Engineer: The target is the PID domain of human Disabled homolog 1: KGEGVRYKAKLIGIDEVSAARGDKLCQDSMMKLKGVVAGARSKGEHKQKIFLTISFGGIKIFDEKTGALQHHHAVHEISYIAKDITDHRAFGYVCGKEGNHRFVAIKTAQAAEPVILDLRDLFQLIYELKQREELEKKAQKDKQCEQAVYQTIL

The starting design is a 71-residue minibinder: DDDDSPEEMLRYKQEHLRSKRSKHNELARLLREAEASGKYSKKFLRRVRRLLRRMARTMKQIEKEIAEMLN

Modelled complex:
Amino acid sequence: KGEGVRYKAKLIGIDEVSAARGDKLCQDSMMKLKGVVAGARSKGEHKQKIFLTISFGGIKIFDEKTGALQHHHAVHEISYIAKDITDHRAFGYVCGKEGNHRFVAIKTAQAAEPVILDLRDLFQLIYELKQREELEKKAQKDKQCEQAVYQTIL
Amino acid sequence: DDDDSPEEMLRYKQEHLRSKRSKHNELARLLREAEASGKYSKKFLRRVRRLLRRMARTMKQIEKEIAEMLN
């Protein structure tokens, strides 16, 4: 249904963090959120099942049962992507603006590395296309193909 | 913990693989059009080719995982 490839996952949680990037910051936040999840599980609560999509529009998180869009973070809002060094099926990302950063922690249905690589590839391509676009502001170019590449990347 | 059944996971992998194949093929066609147009730098085209190769590797890994689950 969405334009990006869907990744089956569960939402571990979302945490406020003090900075836009950093492996230690993200790992600390991941451990904090997993602690909250462990506490909730002892009370009979479970992580929310989600689909995660990655596209030029950024990251979208949908509720698995209803299909409802729950979170949408545009590429420009995402500043850092981190793996969980203790769990090969977990990763997260930092999103938001200066003074209001959040870490979104995800438990993937399969190994997290392919999802992380897809995100990093997308961001690198977007960065390169933005640099190309800046260089060619004075020259007109066929943007149709570039937009189609953006739309099909994931 | 509260993981999906093997049958649910197999279905997900099969659907995921089909979706990646469709996106890969579409991107490959777009790359061929971009190459034929002559409008894009070698550097840009090389980056798109690199992305396609990574997608192909991921698809092969998913195929392997599906084959293992069916055996």
């Amino acid at each position: 249904k969405g334009e990006g490839v869907r990744y089956k996952a569960k939402l571990i949680g979302i945490d406020e963090v003090s900075a836009a990037r950093g492996d230690k910051l993200c790992q600390d936040s991941m451990m904090k959120l997993k602690g909250v999840v462990a506490g909730a599980r002892s009370k009979g609560e479970h992580k929310q099942k989600i689909f995660l999509t990655i596209s030029f529009g950024g990251i979208k998180i949908f509720d698995e049962k209803t299909g409802a869009l729950q979170h949408h973070h545009a590429v420009h809002e995402i500043s850092y992507i981190a793996k969980d060094i203790t769990d090969h099926r977990a990763f997260g990302y930092v999103c938001g603006k200066e003074g209001n950063h959040r870490f979104v922690a995800i438990k993937t249905a399969q190994a997290a590395e392919p999802v992380i690589l897809d995100l990093r590839d997308l961001f690198q391509l977007i960065y390169e296309l933005k640099q190309r676009e800046e260089l060619e502001k004075k020259a007109q170019k066929d943007k149709q193909c570039e937009q189609a590449v953006y739309q099909t990347i994931l | 913990d509260d993981d999906d059944s093997p049958e649910e996971m197999l279905r997900y992998k099969q659907e995921h693989l089909r979706s990646k194949r469709s996106k890969h093929n579409e991107l490959a066609r777009l790359l061929r059009e971009a190459e034929a147009s002559g409008k894009y730098s070698k550097k840009f085209l090389r980056r798109v080719r690199r992305l396609l190769r990574r997608m192909a590797r991921t698809m092969k890994q998913i195929e392997k995982e599906i084959a293992e689950m069916l055996n």

How does it sit?

Analyst: The structures and binding effects here are all computed, not measured. The binder's acidic opening loop pairs with target Lys8, Lys10, Arg41 and Lys49. Its first helix lays Tyr12 and His16 along the target strand from Arg6 to Lys8, while its second faces the target helix carrying Asp121, Glu128 and Leu129.

Engineer: What does arginine in place of Leu51 do?

Analyst: It is predicted to be harmless, with no gain, so the parent sequence stays. This second-helix leucine rests against target Asp121 and Ile153. Arginine only grazes target Asp118, Asp121 and Leu122, forming no salt bridge despite the nearby acids.

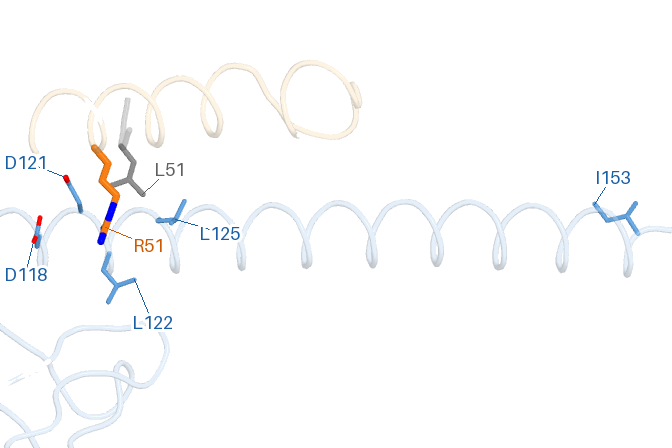
Arginine in place of Leu51 near target Asp118, Asp121 and Ile153, with the old side chain gray, the new one orange and target residues blue. Each close-up shows one of several predicted models, with close polar atoms joined by dashes; the discussion ignores those that don't recur across predictions.

Engineer: And serine in place of Glu26?

Analyst: Predicted binding is about the same, and the edit is dropped. This first-helix glutamate leans on target Thr152, which serine hardly reaches, suggesting that the contact matters little.

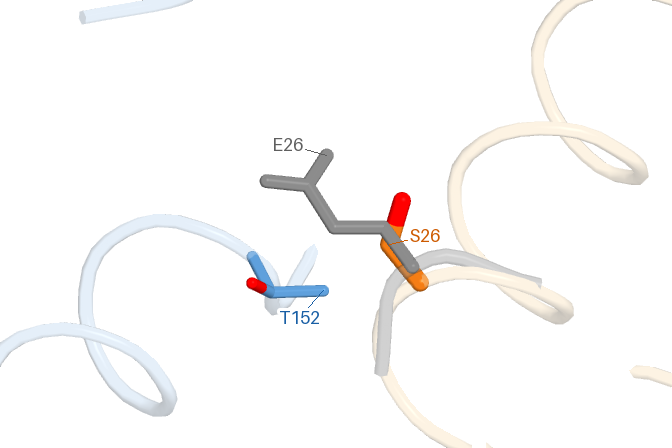
Serine in place of Glu26, beside target Thr152.

Engineer: What about tyrosine in place of Lys20?

Analyst: Predicted binding is stronger, and this mutant becomes the parent sequence. The first-helix lysine hydrogen-bonds to target Tyr7 and pairs with target Asp118, whereas tyrosine lies against target Val5. Binder Ser19 also gains a hydrogen bond to the target's Arg6 backbone. Covering a nonpolar side chain may be worth more here than the charge pair.

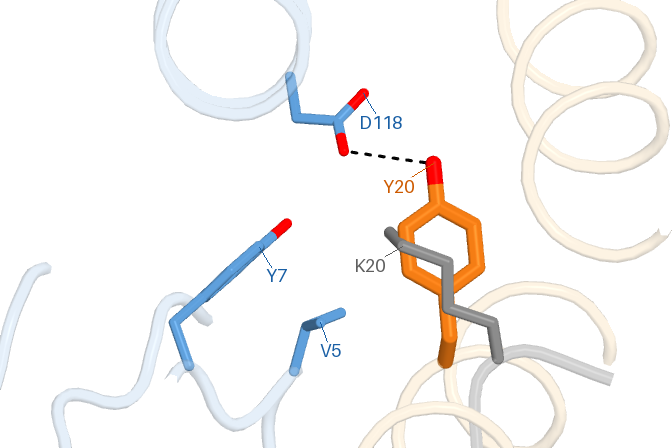
Tyrosine in place of Lys20, with target Val5, Tyr7 and Asp118.

Engineer: How about aspartate in place of Tyr12, with leucine in place of Lys39?

Analyst: The pair is predicted to be very harmful and is discarded. In the parent sequence, Tyr12 covers target Tyr7 and Lys8 and bonds to the latter's backbone, while loop residue Lys39 makes a backbone hydrogen bond to target Arg132. The mutant cannot be placed reliably, so its contacts are unknown. Losing the ring is a plausible cause, but the edits are not separated.

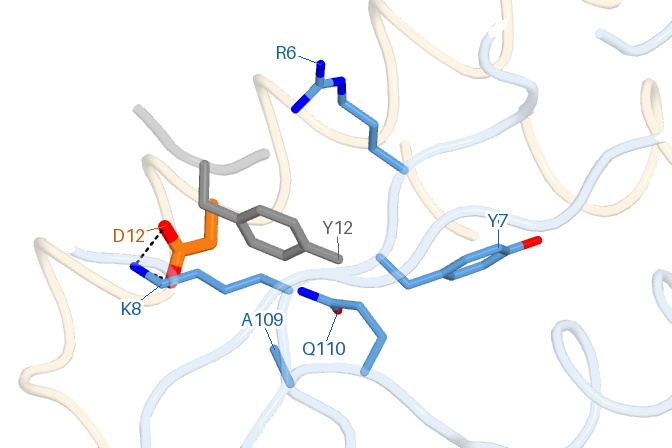
Aspartate in place of Tyr12, with target Tyr7, Lys8 and Gln110.

Engineer: Lysine in place of Leu51?

Analyst: Predicted binding holds level, so leucine stays. Leucine touches target Asp121, while lysine forms salt bridges with target Asp118 and Asp121 and reaches Ile153. However, the binder shifts and loses some contacts with the target strand, which may cancel any benefit.

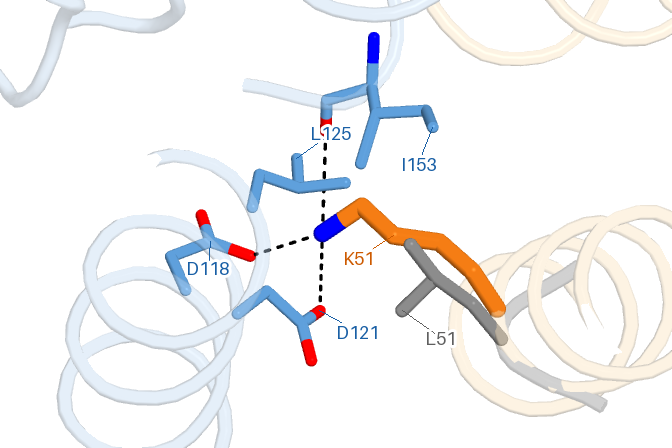
Lysine in place of Leu51, with target Asp118, Asp121 and Ile153.

Engineer: What happens with histidine in place of Arg47?

Analyst: The edit is predicted to be neutral and is not kept. This second-helix position trades a salt bridge with target Glu128 for a hydrogen bond to target Asp121 and packing that extends to Gln124 and Leu125, apparently an even exchange.

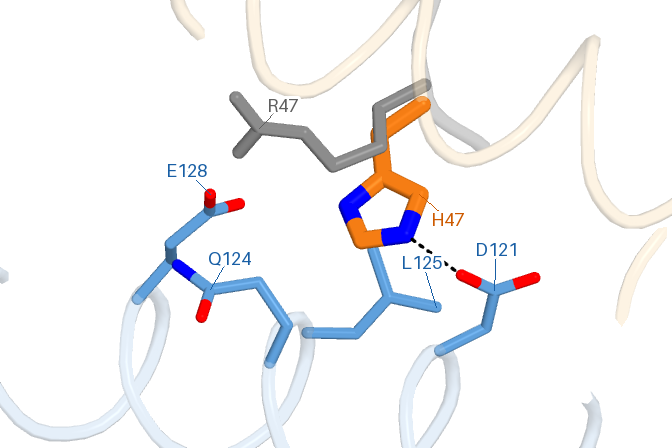
Histidine in place of Arg47, with target Asp121, Gln124, Leu125 and Glu128.

Engineer: And methionine in place of Leu51?

Analyst: Predicted binding is much stronger, so methionine enters the parent sequence. Both side chains rest against target Asp121, and the contacts do not explain the gain. Perhaps the flexible, unbranched methionine fits the surface more closely.

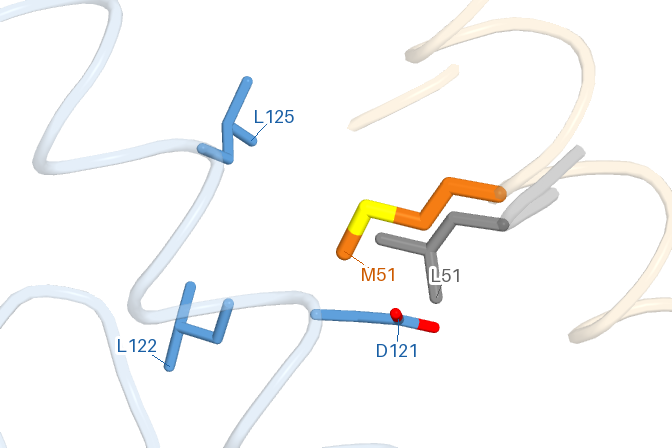
Methionine in place of Leu51, with target Asp121, Leu122 and Leu125.

Engineer: What does glutamine in place of His16 do?

Analyst: It makes predicted binding much weaker, so histidine stays. Histidine hydrogen-bonds to the backbone of target Arg6 and lies against target Tyr7. Glutamine does neither, touching target Val5 instead, and the binder shifts. That suggests this position helps align the first helix with the strand.

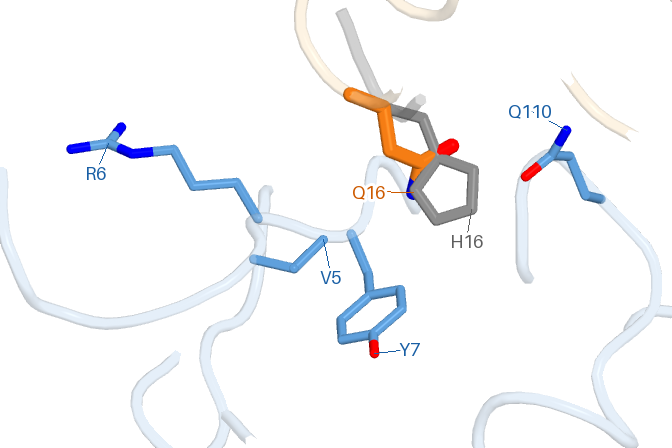
Glutamine in place of His16, with target Val5, Arg6 and Tyr7.

Engineer: Glutamate in place of Lys39?

Analyst: That is predicted to be harmful and is dropped. Glutamate keeps the backbone hydrogen bond to target Arg132 and adds a salt bridge to it. Elsewhere, though, binder Glu15 and Ser19 lose contacts with the target strand at Val5 and Arg6, which may outweigh the new pair.

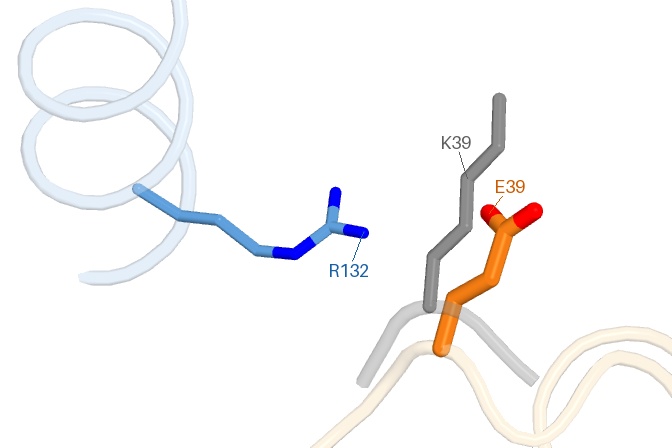
Glutamate in place of Lys39, beside target Arg132.

Engineer: How does threonine in place of Lys13 fare?

Analyst: Predicted binding is weaker, so lysine remains. Either residue hydrogen-bonds from the first helix to target Gln110, leaving no local explanation. Binder Glu15 and Ser19 again lose packing against the target strand, which may contribute.

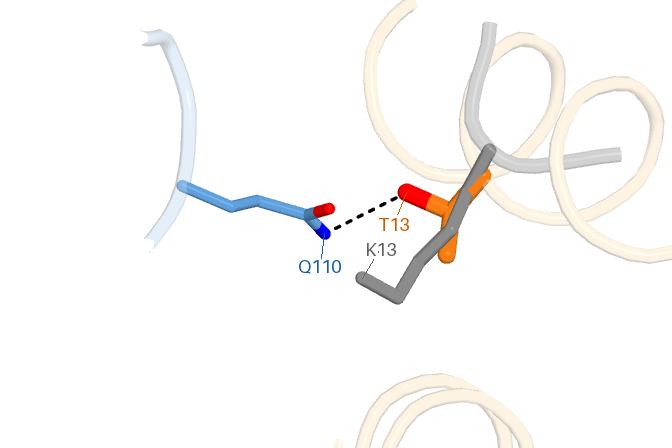
Threonine in place of Lys13, beside target Gln110.

Engineer: What about phenylalanine in place of Lys23, plus valine in place of Phe44?

Analyst: Together they are predicted to be helpful, and both join the parent sequence. On the first helix, lysine meets only target Val5, while phenylalanine also reaches target Phe56 and Leu122. On the second, valine largely withdraws from target Leu125, Glu128 and Leu129, but binder Arg47 and Val48 settle against that Leu125. The new ring seems suited to its hydrophobic patch, though neither edit can be credited alone.

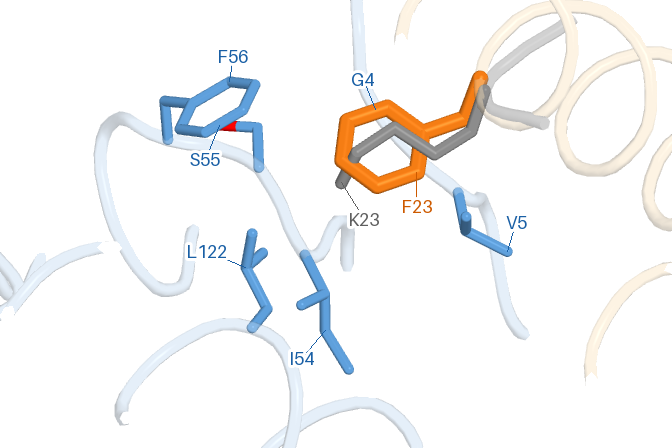
Phenylalanine in place of Lys23, with target Val5, Phe56 and Leu122.

Engineer: And valine in place of Glu15, with histidine in place of Met51?

Analyst: This mutant has weaker predicted binding and is set aside. First-helix position 15 only brushes target Arg6 either way. Methionine now sits against target Asp121, Leu122 and Leu125, whereas histidine meets target Asp118. Uncovering the leucines is a likely cost, although the edits are not tested separately.

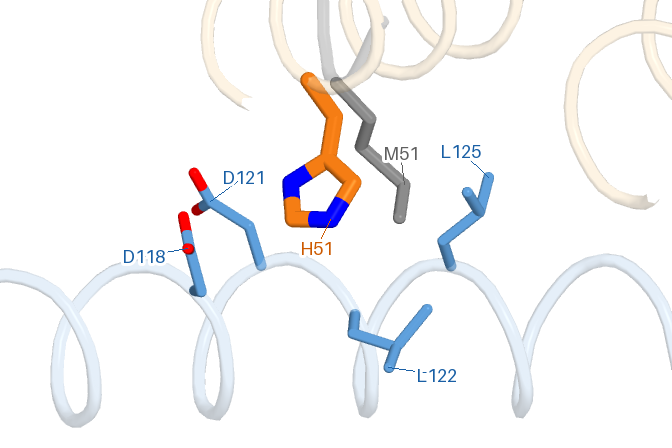
Histidine in place of Met51, with target Asp118, Asp121, Leu122 and Leu125.

Engineer: Asparagine in place of Arg54?

Analyst: It is predicted to be harmless, but is not carried forward. This second-helix arginine bonds to the backbone of target Leu117 and pairs with target Asp118 and Asp121, while asparagine merely skims that Asp121. Those salt bridges may add little, perhaps because water competes for the charges.

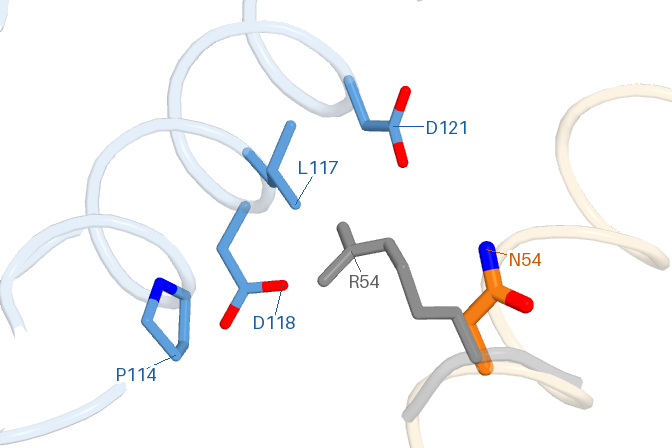
Asparagine in place of Arg54, with target Leu117, Asp118 and Asp121.

Engineer: What comes of arginine in place of Thr58?

Analyst: Predicted binding is stronger, and the parent sequence takes the edit. Threonine, farther along the second helix, makes no lasting contact, while arginine reaches target Pro114. Its long side chain probably extends the packed surface.

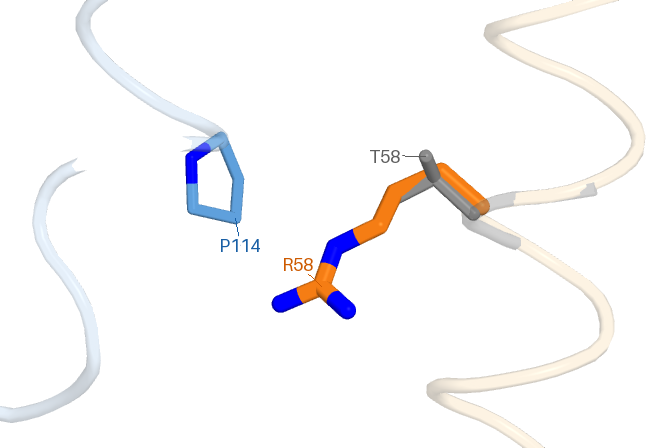
Arginine in place of Thr58, beside target Pro114.

Engineer: And leucine in place of Ala34?

Analyst: Predicted binding is essentially unchanged, so alanine stays. Leucine reaches from the first helix to target Leu129, where alanine has no regular partner. Binder Arg47 and Met51 lose packing against target Leu125 and Leu122 respectively, possibly offsetting it.

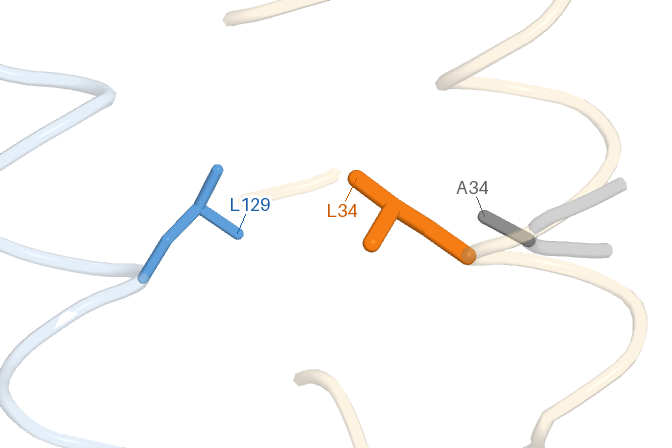
Leucine in place of Ala34, beside target Leu129.

Engineer: How about histidine in place of Arg54?

Analyst: The edit is predicted to be harmless, and the parent sequence stands. A hydrogen bond to target Asp118 replaces arginine's salt bridges and packing. As with asparagine, that network appears dispensable.

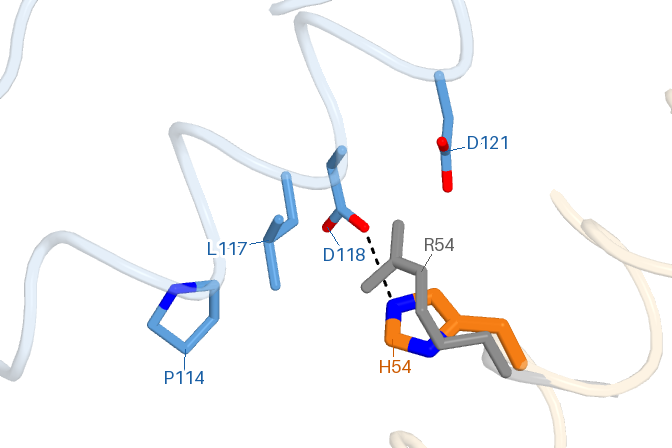
Histidine in place of Arg54, with target Leu117, Asp118 and Asp121.

Engineer: Tyrosine in place of Met51?

Analyst: There is little change in predicted binding, and methionine is retained. Tyrosine covers the same target residues, Asp121, Leu122 and Leu125, so the site seems to accept a ring that preserves this packing.

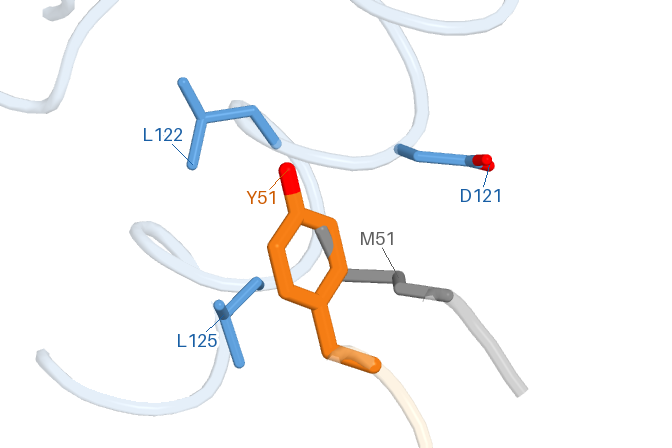
Tyrosine in place of Met51, with target Asp121, Leu122 and Leu125.

Engineer: What about asparagine in place of His16, together with leucine in place of Ala34?

Analyst: The combination is predicted to be helpful, and both edits are kept. Asparagine gives up packing against target Tyr7 but, unlike glutamine, preserves the bond to the target's Arg6 backbone. Binder Tyr20 now packs against and hydrogen-bonds to that Tyr7, and the leucine adds contact with target Leu129. Since leucine alone is predicted to be neutral, asparagine appears to make the difference, by itself or in partnership.

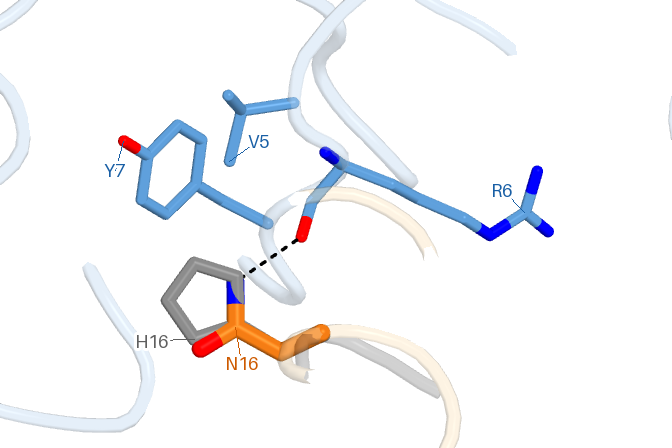
Asparagine in place of His16, with target Val5, Arg6 and Tyr7.

Engineer: And tryptophan in place of Tyr12, with tyrosine in place of Ser19?

Analyst: Predicted binding is weaker, so neither is adopted. Tryptophan keeps target Tyr7 and Lys8 and adds Arg6, but loses Ala109 and Gln110. At first-helix position 19, tyrosine reaches target Glu3 but forfeits serine's bond to the target's Arg6 backbone. The larger side chains may fit the strand less well, and either could be responsible.

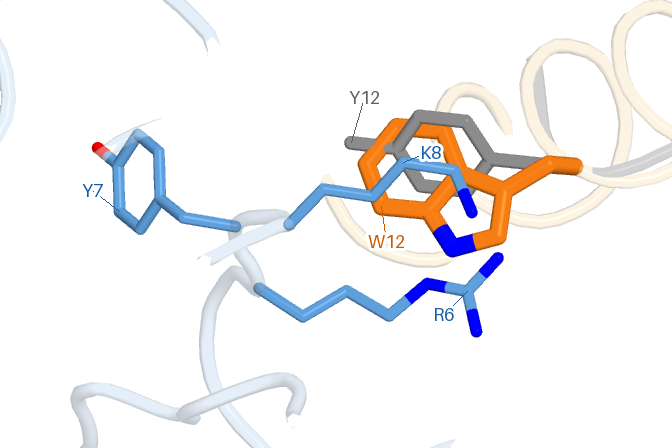
Tryptophan in place of Tyr12 near target Arg6, Tyr7 and Lys8, with the old binder laid onto the new pose.

Engineer: Which design comes out best overall?

Analyst: The one carrying Asn16, Tyr20, Phe23, Leu34, Val44, Met51 and Arg58. Its predicted binding is much stronger than the starting design's, and its interface is modelled with confidence: DDDDSPEEMLRYKQENLRSYRSFHNELARLLRELEASGKYSKKVLRRVRRMLRRMARRMKQIEKEIAEMLN

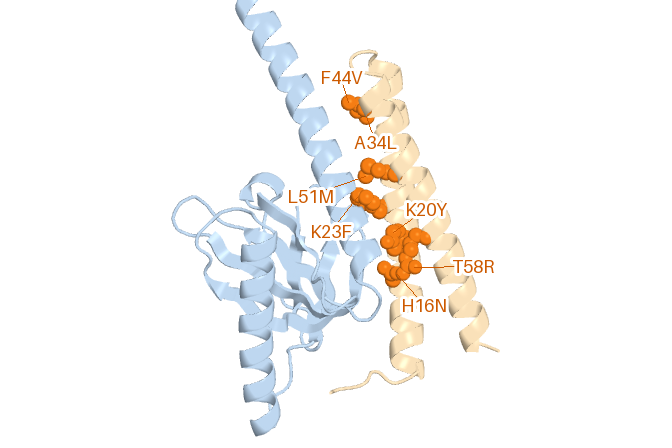
The final complex, with the target pale blue, the binder pale orange and side chains that differ from the start as orange spheres.

Engineer: So what does this target want from a binder?

Analyst: The predictions favor nonpolar coverage of target Val5, Phe56, Leu122 and Leu125, supplied by aromatic rings at binder positions 20 and 23 and methionine or tyrosine at 51. Along the target strand, they favor tyrosine at binder position 12, lysine at 13, and compact polar residues that reach the target's Arg6 backbone, such as asparagine at 16 and serine at 19. At binder position 58, they favor arginine, which is long enough to meet target Pro114.

They disfavor glutamine at binder position 16, threonine at 13 and glutamate at 39, all of which come with lost strand contacts. Salt bridges alone are a poor guide, since adding them at binder position 51 or removing them at 54 leaves predicted binding about the same.